Researcher: One phenylalanine stands out on this target, sitting in a loop with lysines and arginines all around it. Which protein is it, and what are we starting from?

Modeller: The target is a YokE-like PH domain-containing protein from Methanimicrococcus, and the binder is an antibody Fv.
Target sequence: MEDILIDVRKKLSEKGFIQNDLLTWGMKREASISLNRENVFFGIKDGEFMILPFTDFNTVLYDQVKYYKKGEVEIKFLSFFGTFKITFKNGSKKKSTKYGLLAGREDIKEIILVFYD
Starting Fv, HC then LC: VH: DVQLQESGPSLVKPSQTLSLTCSVTGDGRPPEYLSWIRKFPGNRLEYMGYVDILDRKEYNPSLKSRISITRDTSKNQYYLDLNSVTTEDTATYYCANEALVYWGQGTLVTVSA VL: DIVLTQSPATLSVTPGNSVSLSCRASQSIDDDLHWYQQKSHESPRLLIKAADERASGIPSRFSGSGSGTDFTLSINSVETEDFGMYFCQQDDEFPLTFGGGTKLEIK

The two are predicted to dock like this:
Amino acid sequence: MEDILIDVRKKLSEKGFIQNDLLTWGMKREASISLNRENVFFGIKDGEFMILPFTDFNTVLYDQVKYYKKGEVEIKFLSFFGTFKITFKNGSKKKSTKYGLLAGREDIKEIILVFYD
Amino acid sequence: DVQLQESGPSLVKPSQTLSLTCSVTGDGRPPEYLSWIRKFPGNRLEYMGYVDILDRKEYNPSLKSRISITRDTSKNQYYLDLNSVTTEDTATYYCANEALVYWGQGTLVTVSA
Amino acid sequence: DIVLTQSPATLSVTPGNSVSLSCRASQSIDDDLHWYQQKSHESPRLLIKAADERASGIPSRFSGSGSGTDFTLSINSVETEDFGMYFCQQDDEFPLTFGGGTKLEIK
């Protein structure tokens, strides 16, 4: 699992999607029972937080990449369950989504540190 | 679709180890986290702990010295062991997937001499 | 541990009427509050996740609201299949905790 992240980090850095080789991934926690679970990569570029969907490690949905500025999202890692929580802001409205991180838990901590620097 | 089912003994004597199995079936991928929850007489629910697909674990501090949650990767099965049980451990035991969306049917375990 | 206090303990309602169930957390838990229904001899069924999002397949007569410490589950025009126990649950802090439940029963 960590070996494949090494290759993905290199590829995404070379394509200019991330900086500092900071990359992790998670699966969205939801009520879904289907095989269509949302997988996403997380990274950082130019101080912005990146979300990049993928279906498997060889099939990345580059045209669906999104970048968020500090005021647009709050990001937080909860130590238990390896839970990464993203709270999206739309004016006074807040809505959070949780992702499970199976790998790259130290990377997400550094991503959070860099994002809020 | 994922289905969860608990199995094991319905009667356990005090001081023994309560051992339960959660079998995961269906055409979905394995749960990211498999949780155990129990419901005491009187409708009180207690979260017991979890194991993930990389064998990382976290247990409710109230049970930490007595609880073990493990899994068998080849059988898609998850196990709960609760040591040194007393009558206060009588409850219906459930397994559930990540986010506690899908629960097994539950199995009543009575601890009695 | 985060304590979730549900009220009332029992709620009697005539089918067709609307009800609201309360869950109060001992500290702010943002929107990390989930609602479950449990009927006799059944496992819990997720109704509402993240305070206000209906789970898949849940009828629109169920809705959730609140954030921080005060949360409400509303059932508009209660149907006979809605009678049973309702629990709130938080996952903002480990261990996950549940409320004591509200029994919804026929008046």
Binder residues always carry HC or LC here, and residues without a prefix belong to the target. Numbering simply runs along each chain. The phenylalanine is F81. In the starting model HC Y33, HC Y47, HC Y50 and LC L96 lie against it, and HC Y50 also hydrogen-bonds to its backbone. Beside it, LC acids face K85, K95 and K98. Nobody has measured binding here: structures and outcomes alike are computed by a structure prediction model.

Researcher: Round one is LC D92S, in CDR-L3. How does it do?

Modeller: It scores above the starting design, so it becomes the parent sequence. The aspartate only grazes L78, F80 and K85; the serine keeps light contact with L78 and F80 and leaves K85. Elsewhere, HC Y33 no longer rests on R29. Nothing in these contacts explains the predicted gain.

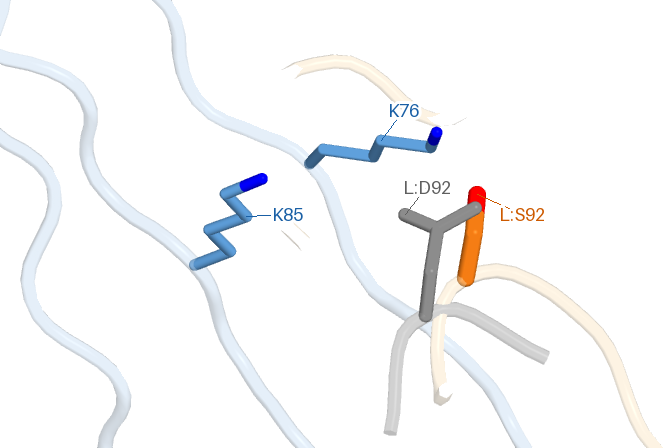
LC D92S near target residues K76 and K85, with the old side chain in gray, the new one in orange and the target in blue. Only one of the repeated predictions is pictured each time, with dashes for its possible hydrogen bonds; the text follows the consensus of the predictions, so the two can differ.

Researcher: Next is LC D32I, in CDR-L1. What happens when that aspartate becomes isoleucine?

Modeller: The mutation scores far below the parent sequence, which stays as it is. LC D32 forms salt bridges with both K85 and K98. The isoleucine variant isn't placed reliably by the model, so its own contacts can't be read. A likely reason is charge: an uncharged, greasy side chain can't pair with two lysines.

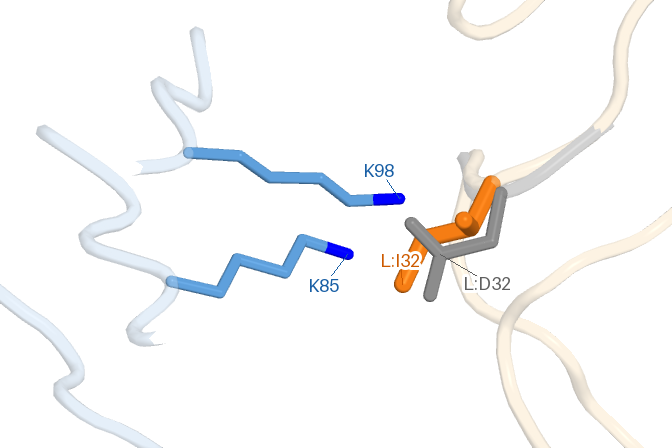
LC D32I, with the variant laid onto the earlier design's pose, near target residues K85 and K98.

Researcher: Now a pair on the heavy chain, HC R29I/R56D. Both arginines sit near target arginines, don't they?

Modeller: They do, yet the pair scores below the parent sequence and isn't carried forward. HC R29 lies along R37 despite the like charge, and HC I29 moves to L35 instead. HC R56 sits against R105 and hydrogen-bonds to the backbone of L102; HC D56 trades that for a salt bridge with R105. LC D30 also gains a salt bridge with K85, while HC E58 leaves F80. Losing the bond to L102 may outweigh the eased repulsion, but the two mutations come together, so neither can be singled out.

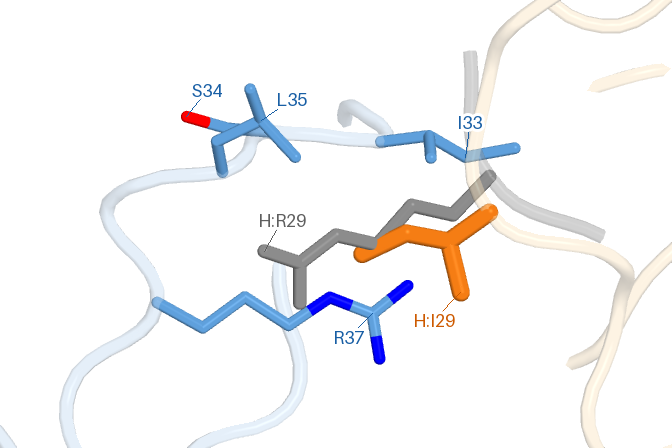
HC R29I, from the paired mutation HC R29I/R56D, near target residues I33, S34, L35 and R37.

Researcher: Back to F81. What does HC Y50W do, in CDR-H2?

Modeller: It scores level with the parent sequence, so there is no reason to adopt it. HC Y50 both covers F81 and hydrogen-bonds to its backbone; HC W50 keeps the cover and loses the bond. Around it, HC D52 gives up its salt bridge with R105, while HC V2 reaches I33 and HC L54 reaches M1. Probably the retained aromatic contact helps the losses and gains balance out.

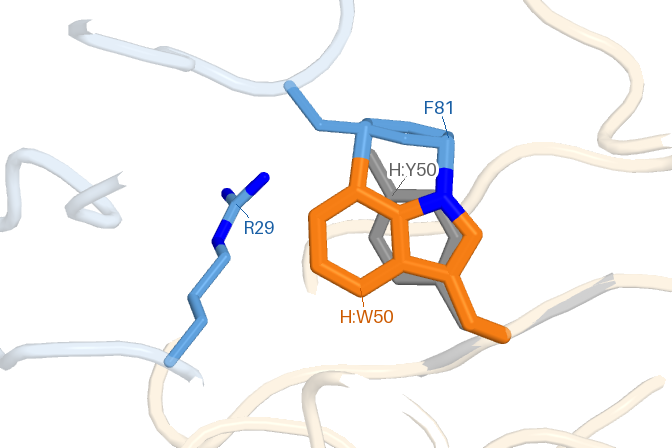
HC Y50W, with the old binder laid onto the new pose, near target residues R29 and F81.

Researcher: And LC F94Y, in CDR-L3? That adds only a hydroxyl.

Modeller: No real change: it scores about the same as the parent sequence, which remains in place. LC F94 lies against F80, and LC Y94 covers both F80 and F81. HC E32 also picks up contact with M27. Both side chains are aromatic, which may be why the model hardly separates them.

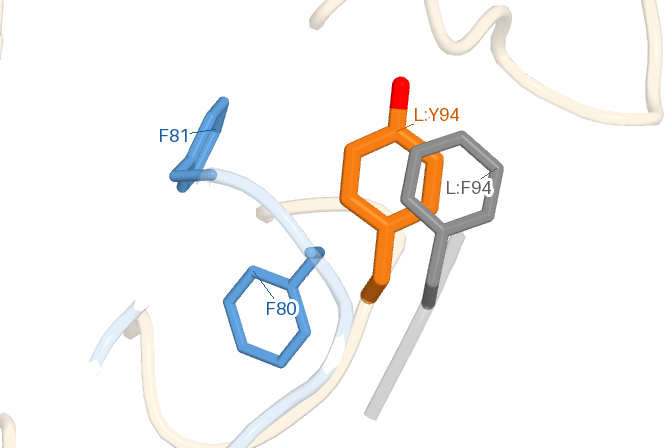
LC F94Y near target residues F80 and F81.

Researcher: LC position 32 again, this time as LC D32W. Does a large aromatic do any better than isoleucine?

Modeller: No, this too scores far below the parent sequence, and it is dropped. The aspartate's salt bridges with K85 and K98 have no counterpart, and again the model can't settle on a trustworthy placement for the variant. As with isoleucine, the inference is that this spot between two lysines needs a negative charge, which tryptophan lacks.

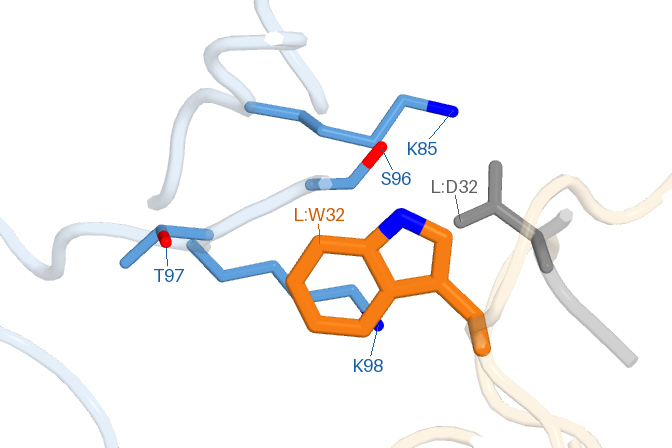
LC D32W near target residues K85, S96, T97 and K98.

Researcher: What about its neighbour, LC D30W?

Modeller: That scores below the parent sequence, though not by the wide margin seen at LC 32, and the parent stays. LC D30 makes only light contact with K76 and K85, and LC W30 keeps just a light touch on K76. HC E32 gains contact with M27 and LC L96 with F80, but the prediction still falls. Losing a negative charge close to two lysines is a plausible reason.

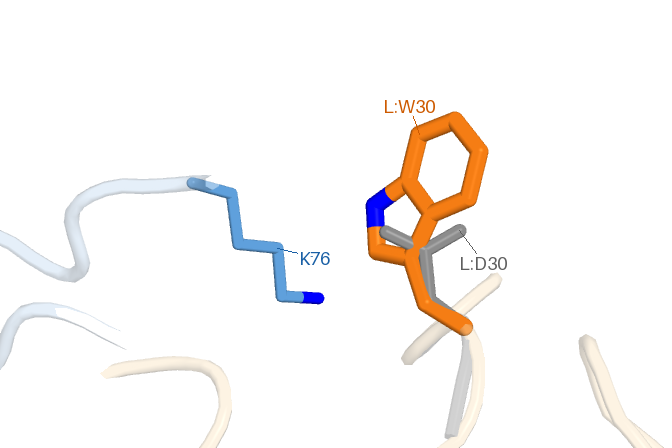
LC D30W, with the old binder laid onto the new pose, near target residue K76.

Researcher: Isoleucine and tryptophan change shape as well as charge. LC D32N keeps nearly the same size. How does that one score?

Modeller: Far below the parent sequence, so LC D32 stays. This is the cleanest test of the three. LC N32 still hydrogen-bonds to K98, but both salt bridges are gone. HC R56 also loses its hydrogen bond to the backbone of L102, while HC L54 gains contact with M1. Since asparagine is polar and similar in size, the missing charge looks like the main cause.

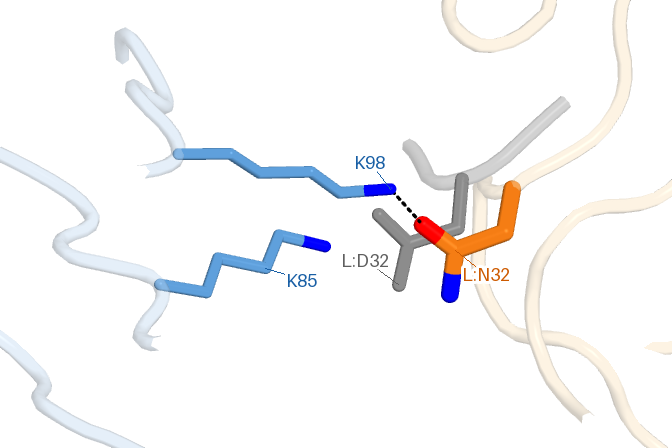
LC D32N near target residues K85 and K98.

Researcher: Let's move to CDR-L2, with LC A50L. Does the alanine do anything in the parent sequence?

Modeller: The mutation scores above the parent sequence and replaces it. The alanine has no lasting contact with the target, whereas LC L50 lies against S96 and K98. LC D30 also forms a salt bridge with K85, though HC R56 drops its contact with R105. The simplest inference is size: a longer apolar side chain reaches a surface that alanine can't.

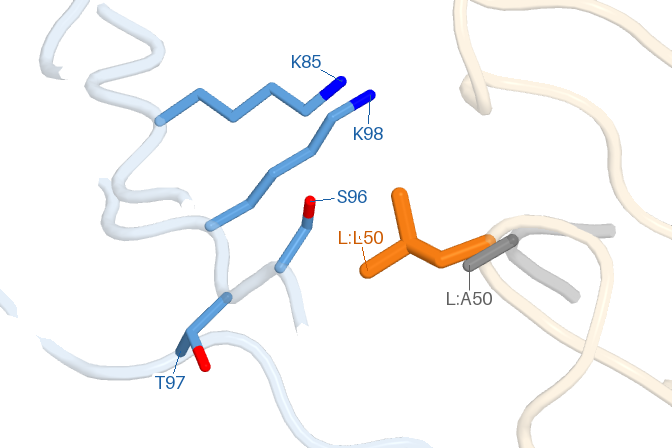
LC A50L near target residues K85, S96, T97 and K98.

Researcher: Then a pair across both chains, HC Y102G/LC E53R. What comes of it?

Modeller: Together they score below the parent sequence, which is kept. HC Y102 lightly touches S32 and I33, and glycine, with no side chain, touches nothing there. LC E53 brushes K95 and S96, while LC R53 hydrogen-bonds to the backbone of S96. HC Y33 gains a hydrogen bond to R105, but LC K49 loses its salt bridge with E30. Placing a positive charge near K95 may hurt, as may losing the tyrosine, and this round can't tell them apart.

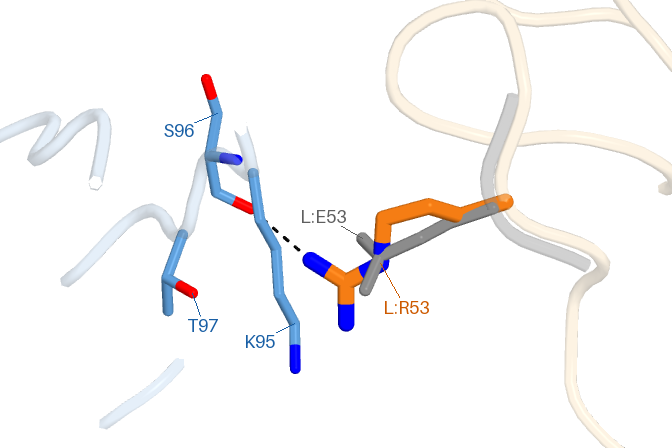
LC E53R, from the paired mutation HC Y102G/LC E53R, near target residues K95, S96 and T97.

Researcher: Another pair in CDR-H2: HC Y50N/I53V. Both side chains get smaller. How does the model rank it?

Modeller: It scores above the parent sequence and takes its place. HC N50 still lies against F81 but gives up the tyrosine's hydrogen bond to the F81 backbone. HC V53 covers L102 just as the isoleucine does. Meanwhile HC E58 and LC F94 both come into contact with F81. Smaller side chains may leave room for those neighbours, but the pair shares the credit.

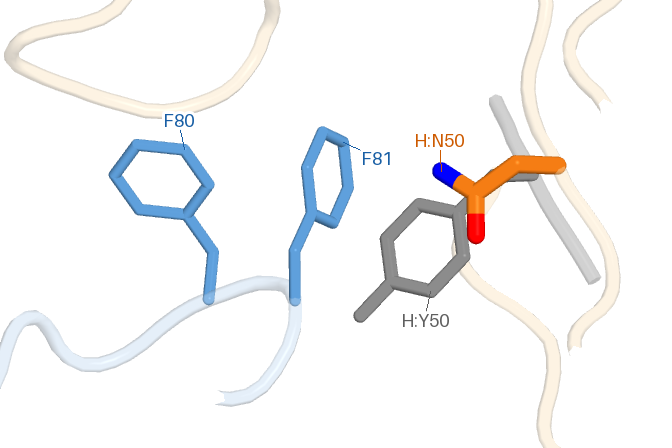
HC Y50N, from the paired mutation HC Y50N/I53V, near target residues F80 and F81.

Researcher: Next, HC Y33E/Y102S. Does a glutamate at HC 33 find a partner?

Modeller: It does, but the pair scores far below the parent sequence and goes no further. HC E33 forms a salt bridge with R29 and stays against F81. In exchange, HC E32 loses its own salt bridge with that same R29, HC Y47 leaves F81 and HC V53 leaves L102. HC S102 keeps only a faint contact with I33, which the tyrosine covers. One charge pair seems to replace another while aromatic cover is lost. How much each mutation costs stays unknown.

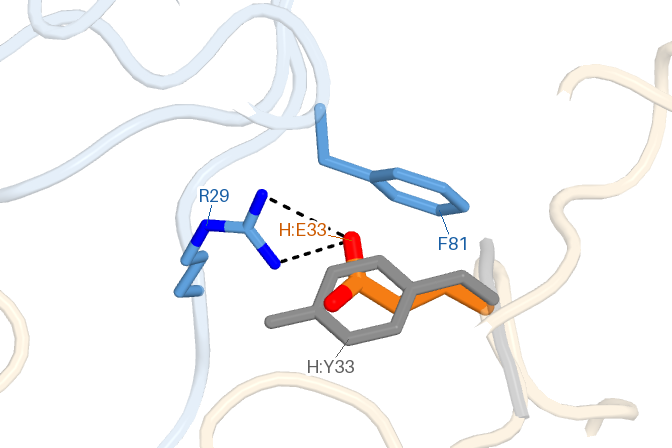
HC Y33E, from the paired mutation HC Y33E/Y102S, near target residues R29 and F81.

Researcher: LC D91V touches another of the acids. What does valine do there?

Modeller: It scores far below the parent sequence, so LC D91 remains. The backbone of this residue hydrogen-bonds to K98 in both versions, but only the aspartate side chain adds a salt bridge to that lysine. LC L50 also loses contact with S96, and HC E32 with M27. With the backbone bond unchanged, the lost charge is the likeliest culprit.

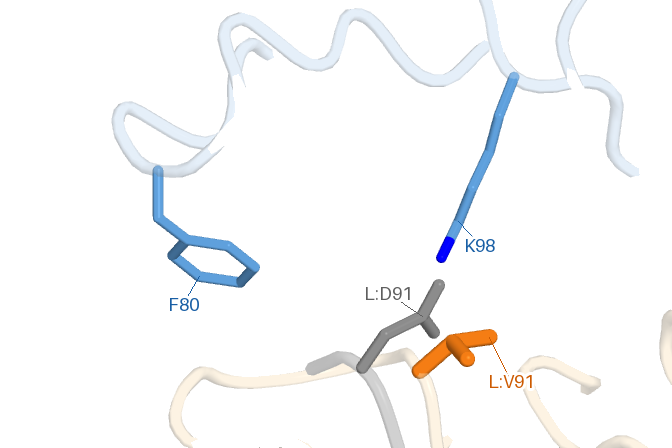
LC D91V near target residues F80 and K98.

Researcher: LC D31E keeps the charge and adds one carbon. Is that tolerated?

Modeller: Not by the model: it scores far below the parent sequence, which holds. The puzzle is that LC E31 keeps the salt bridge with K85 and the hydrogen bond to S96, and even gains contact with S96. The listed contacts don't explain so large a drop. The extra length may fit poorly, but that is only a guess.

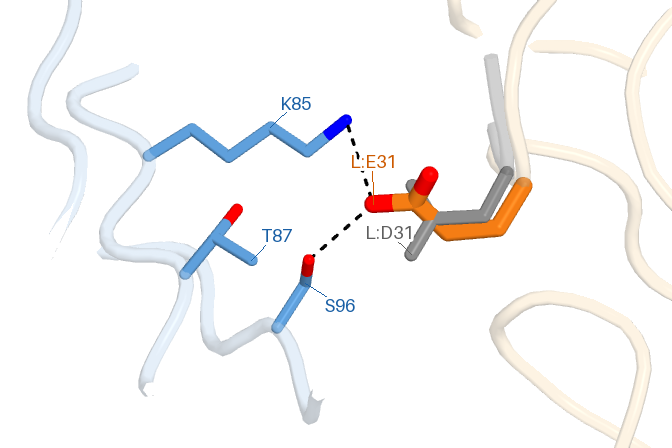
LC D31E near target residues K85, T87 and S96.

Researcher: And HC E32M, in CDR-H1?

Modeller: It scores below the parent sequence, so the glutamate stays. HC M32 still lies against M27 and G100, but the salt bridge with R29 is gone. HC Y47 leaves F81, HC V53 leaves L102, and HC R56 swaps its hydrogen bond to L102 for contact with R105. Methionine is similar in length but uncharged, so losing the pairing with R29 is a reasonable explanation.

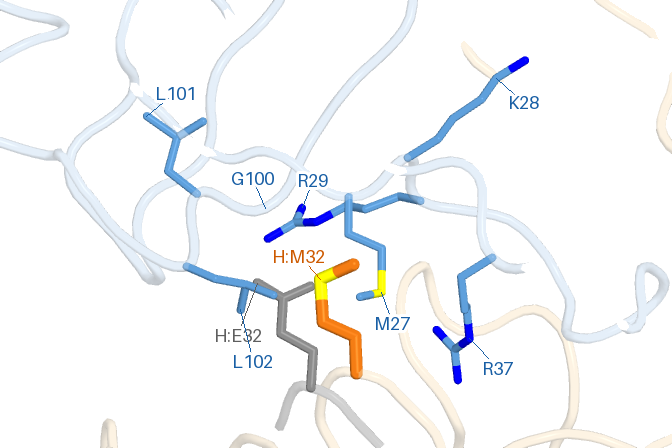
HC E32M near target residues M27, K28, R29, R37, G100, L101 and L102.

Researcher: So which sequence stands as the overall best?

Modeller: The one carrying LC D92S, LC A50L and HC Y50N/I53V. It scores far above the starting design, and its modelled interface is held with moderate confidence.
Best design, HC then LC: VH: DVQLQESGPSLVKPSQTLSLTCSVTGDGRPPEYLSWIRKFPGNRLEYMGNVDVLDRKEYNPSLKSRISITRDTSKNQYYLDLNSVTTEDTATYYCANEALVYWGQGTLVTVSA VL: DIVLTQSPATLSVTPGNSVSLSCRASQSIDDDLHWYQQKSHESPRLLIKLADERASGIPSRFSGSGSGTDFTLSINSVETEDFGMYFCQQDSEFPLTFGGGTKLEIK

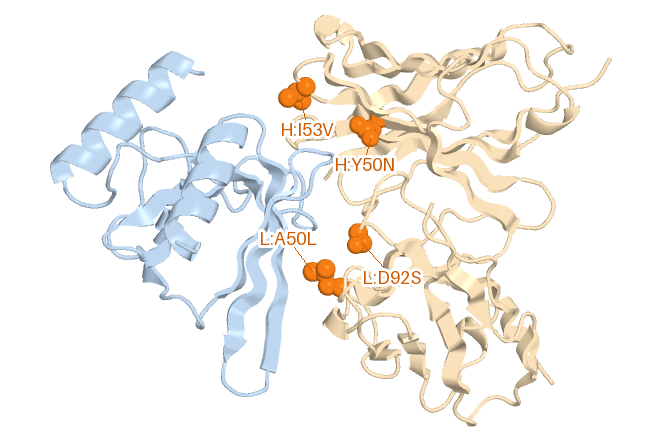
The whole final complex, with the target in pale blue, the binder in pale orange and the side chains that differ from the start as orange spheres.

Researcher: What does this target want from a binder, then?

Modeller: The predictions favor negative charge facing the lysines. LC D32, between K85 and K98, is the clearest case: isoleucine, tryptophan and asparagine all score far below it. LC D91, paired with K98, also wants its acid. At LC 31 even glutamate fails, so keep aspartate itself. LC D30 is preferred over tryptophan, the only alternative tried.

Researcher: So should every nearby position be acidic?

Modeller: No. At LC 92 serine scores above aspartate, so acids are favored where they pair firmly, not everywhere. On the heavy chain, HC E32 is worth keeping for R29.

Researcher: And the greasy parts?

Modeller: Around F80 and F81, an aromatic at LC 94 serves well, as either phenylalanine or tyrosine. LC 50 favors leucine over alanine, reaching S96 and K98. HC 50 is more forgiving: tryptophan matches tyrosine, and asparagine does well alongside valine at HC 53, though that gain belongs to the pair.

Researcher: What should a designer avoid?

Modeller: Above all, neutral side chains at LC 32 or LC 91. Be wary, with less certainty, of losing the tyrosines at HC 33 and HC 102, of swapping out HC R29 and HC R56 together, and of putting arginine at LC 53, since those were only tried in pairs. All of this is what the model prefers; whether any of these designs really binds is still unknown.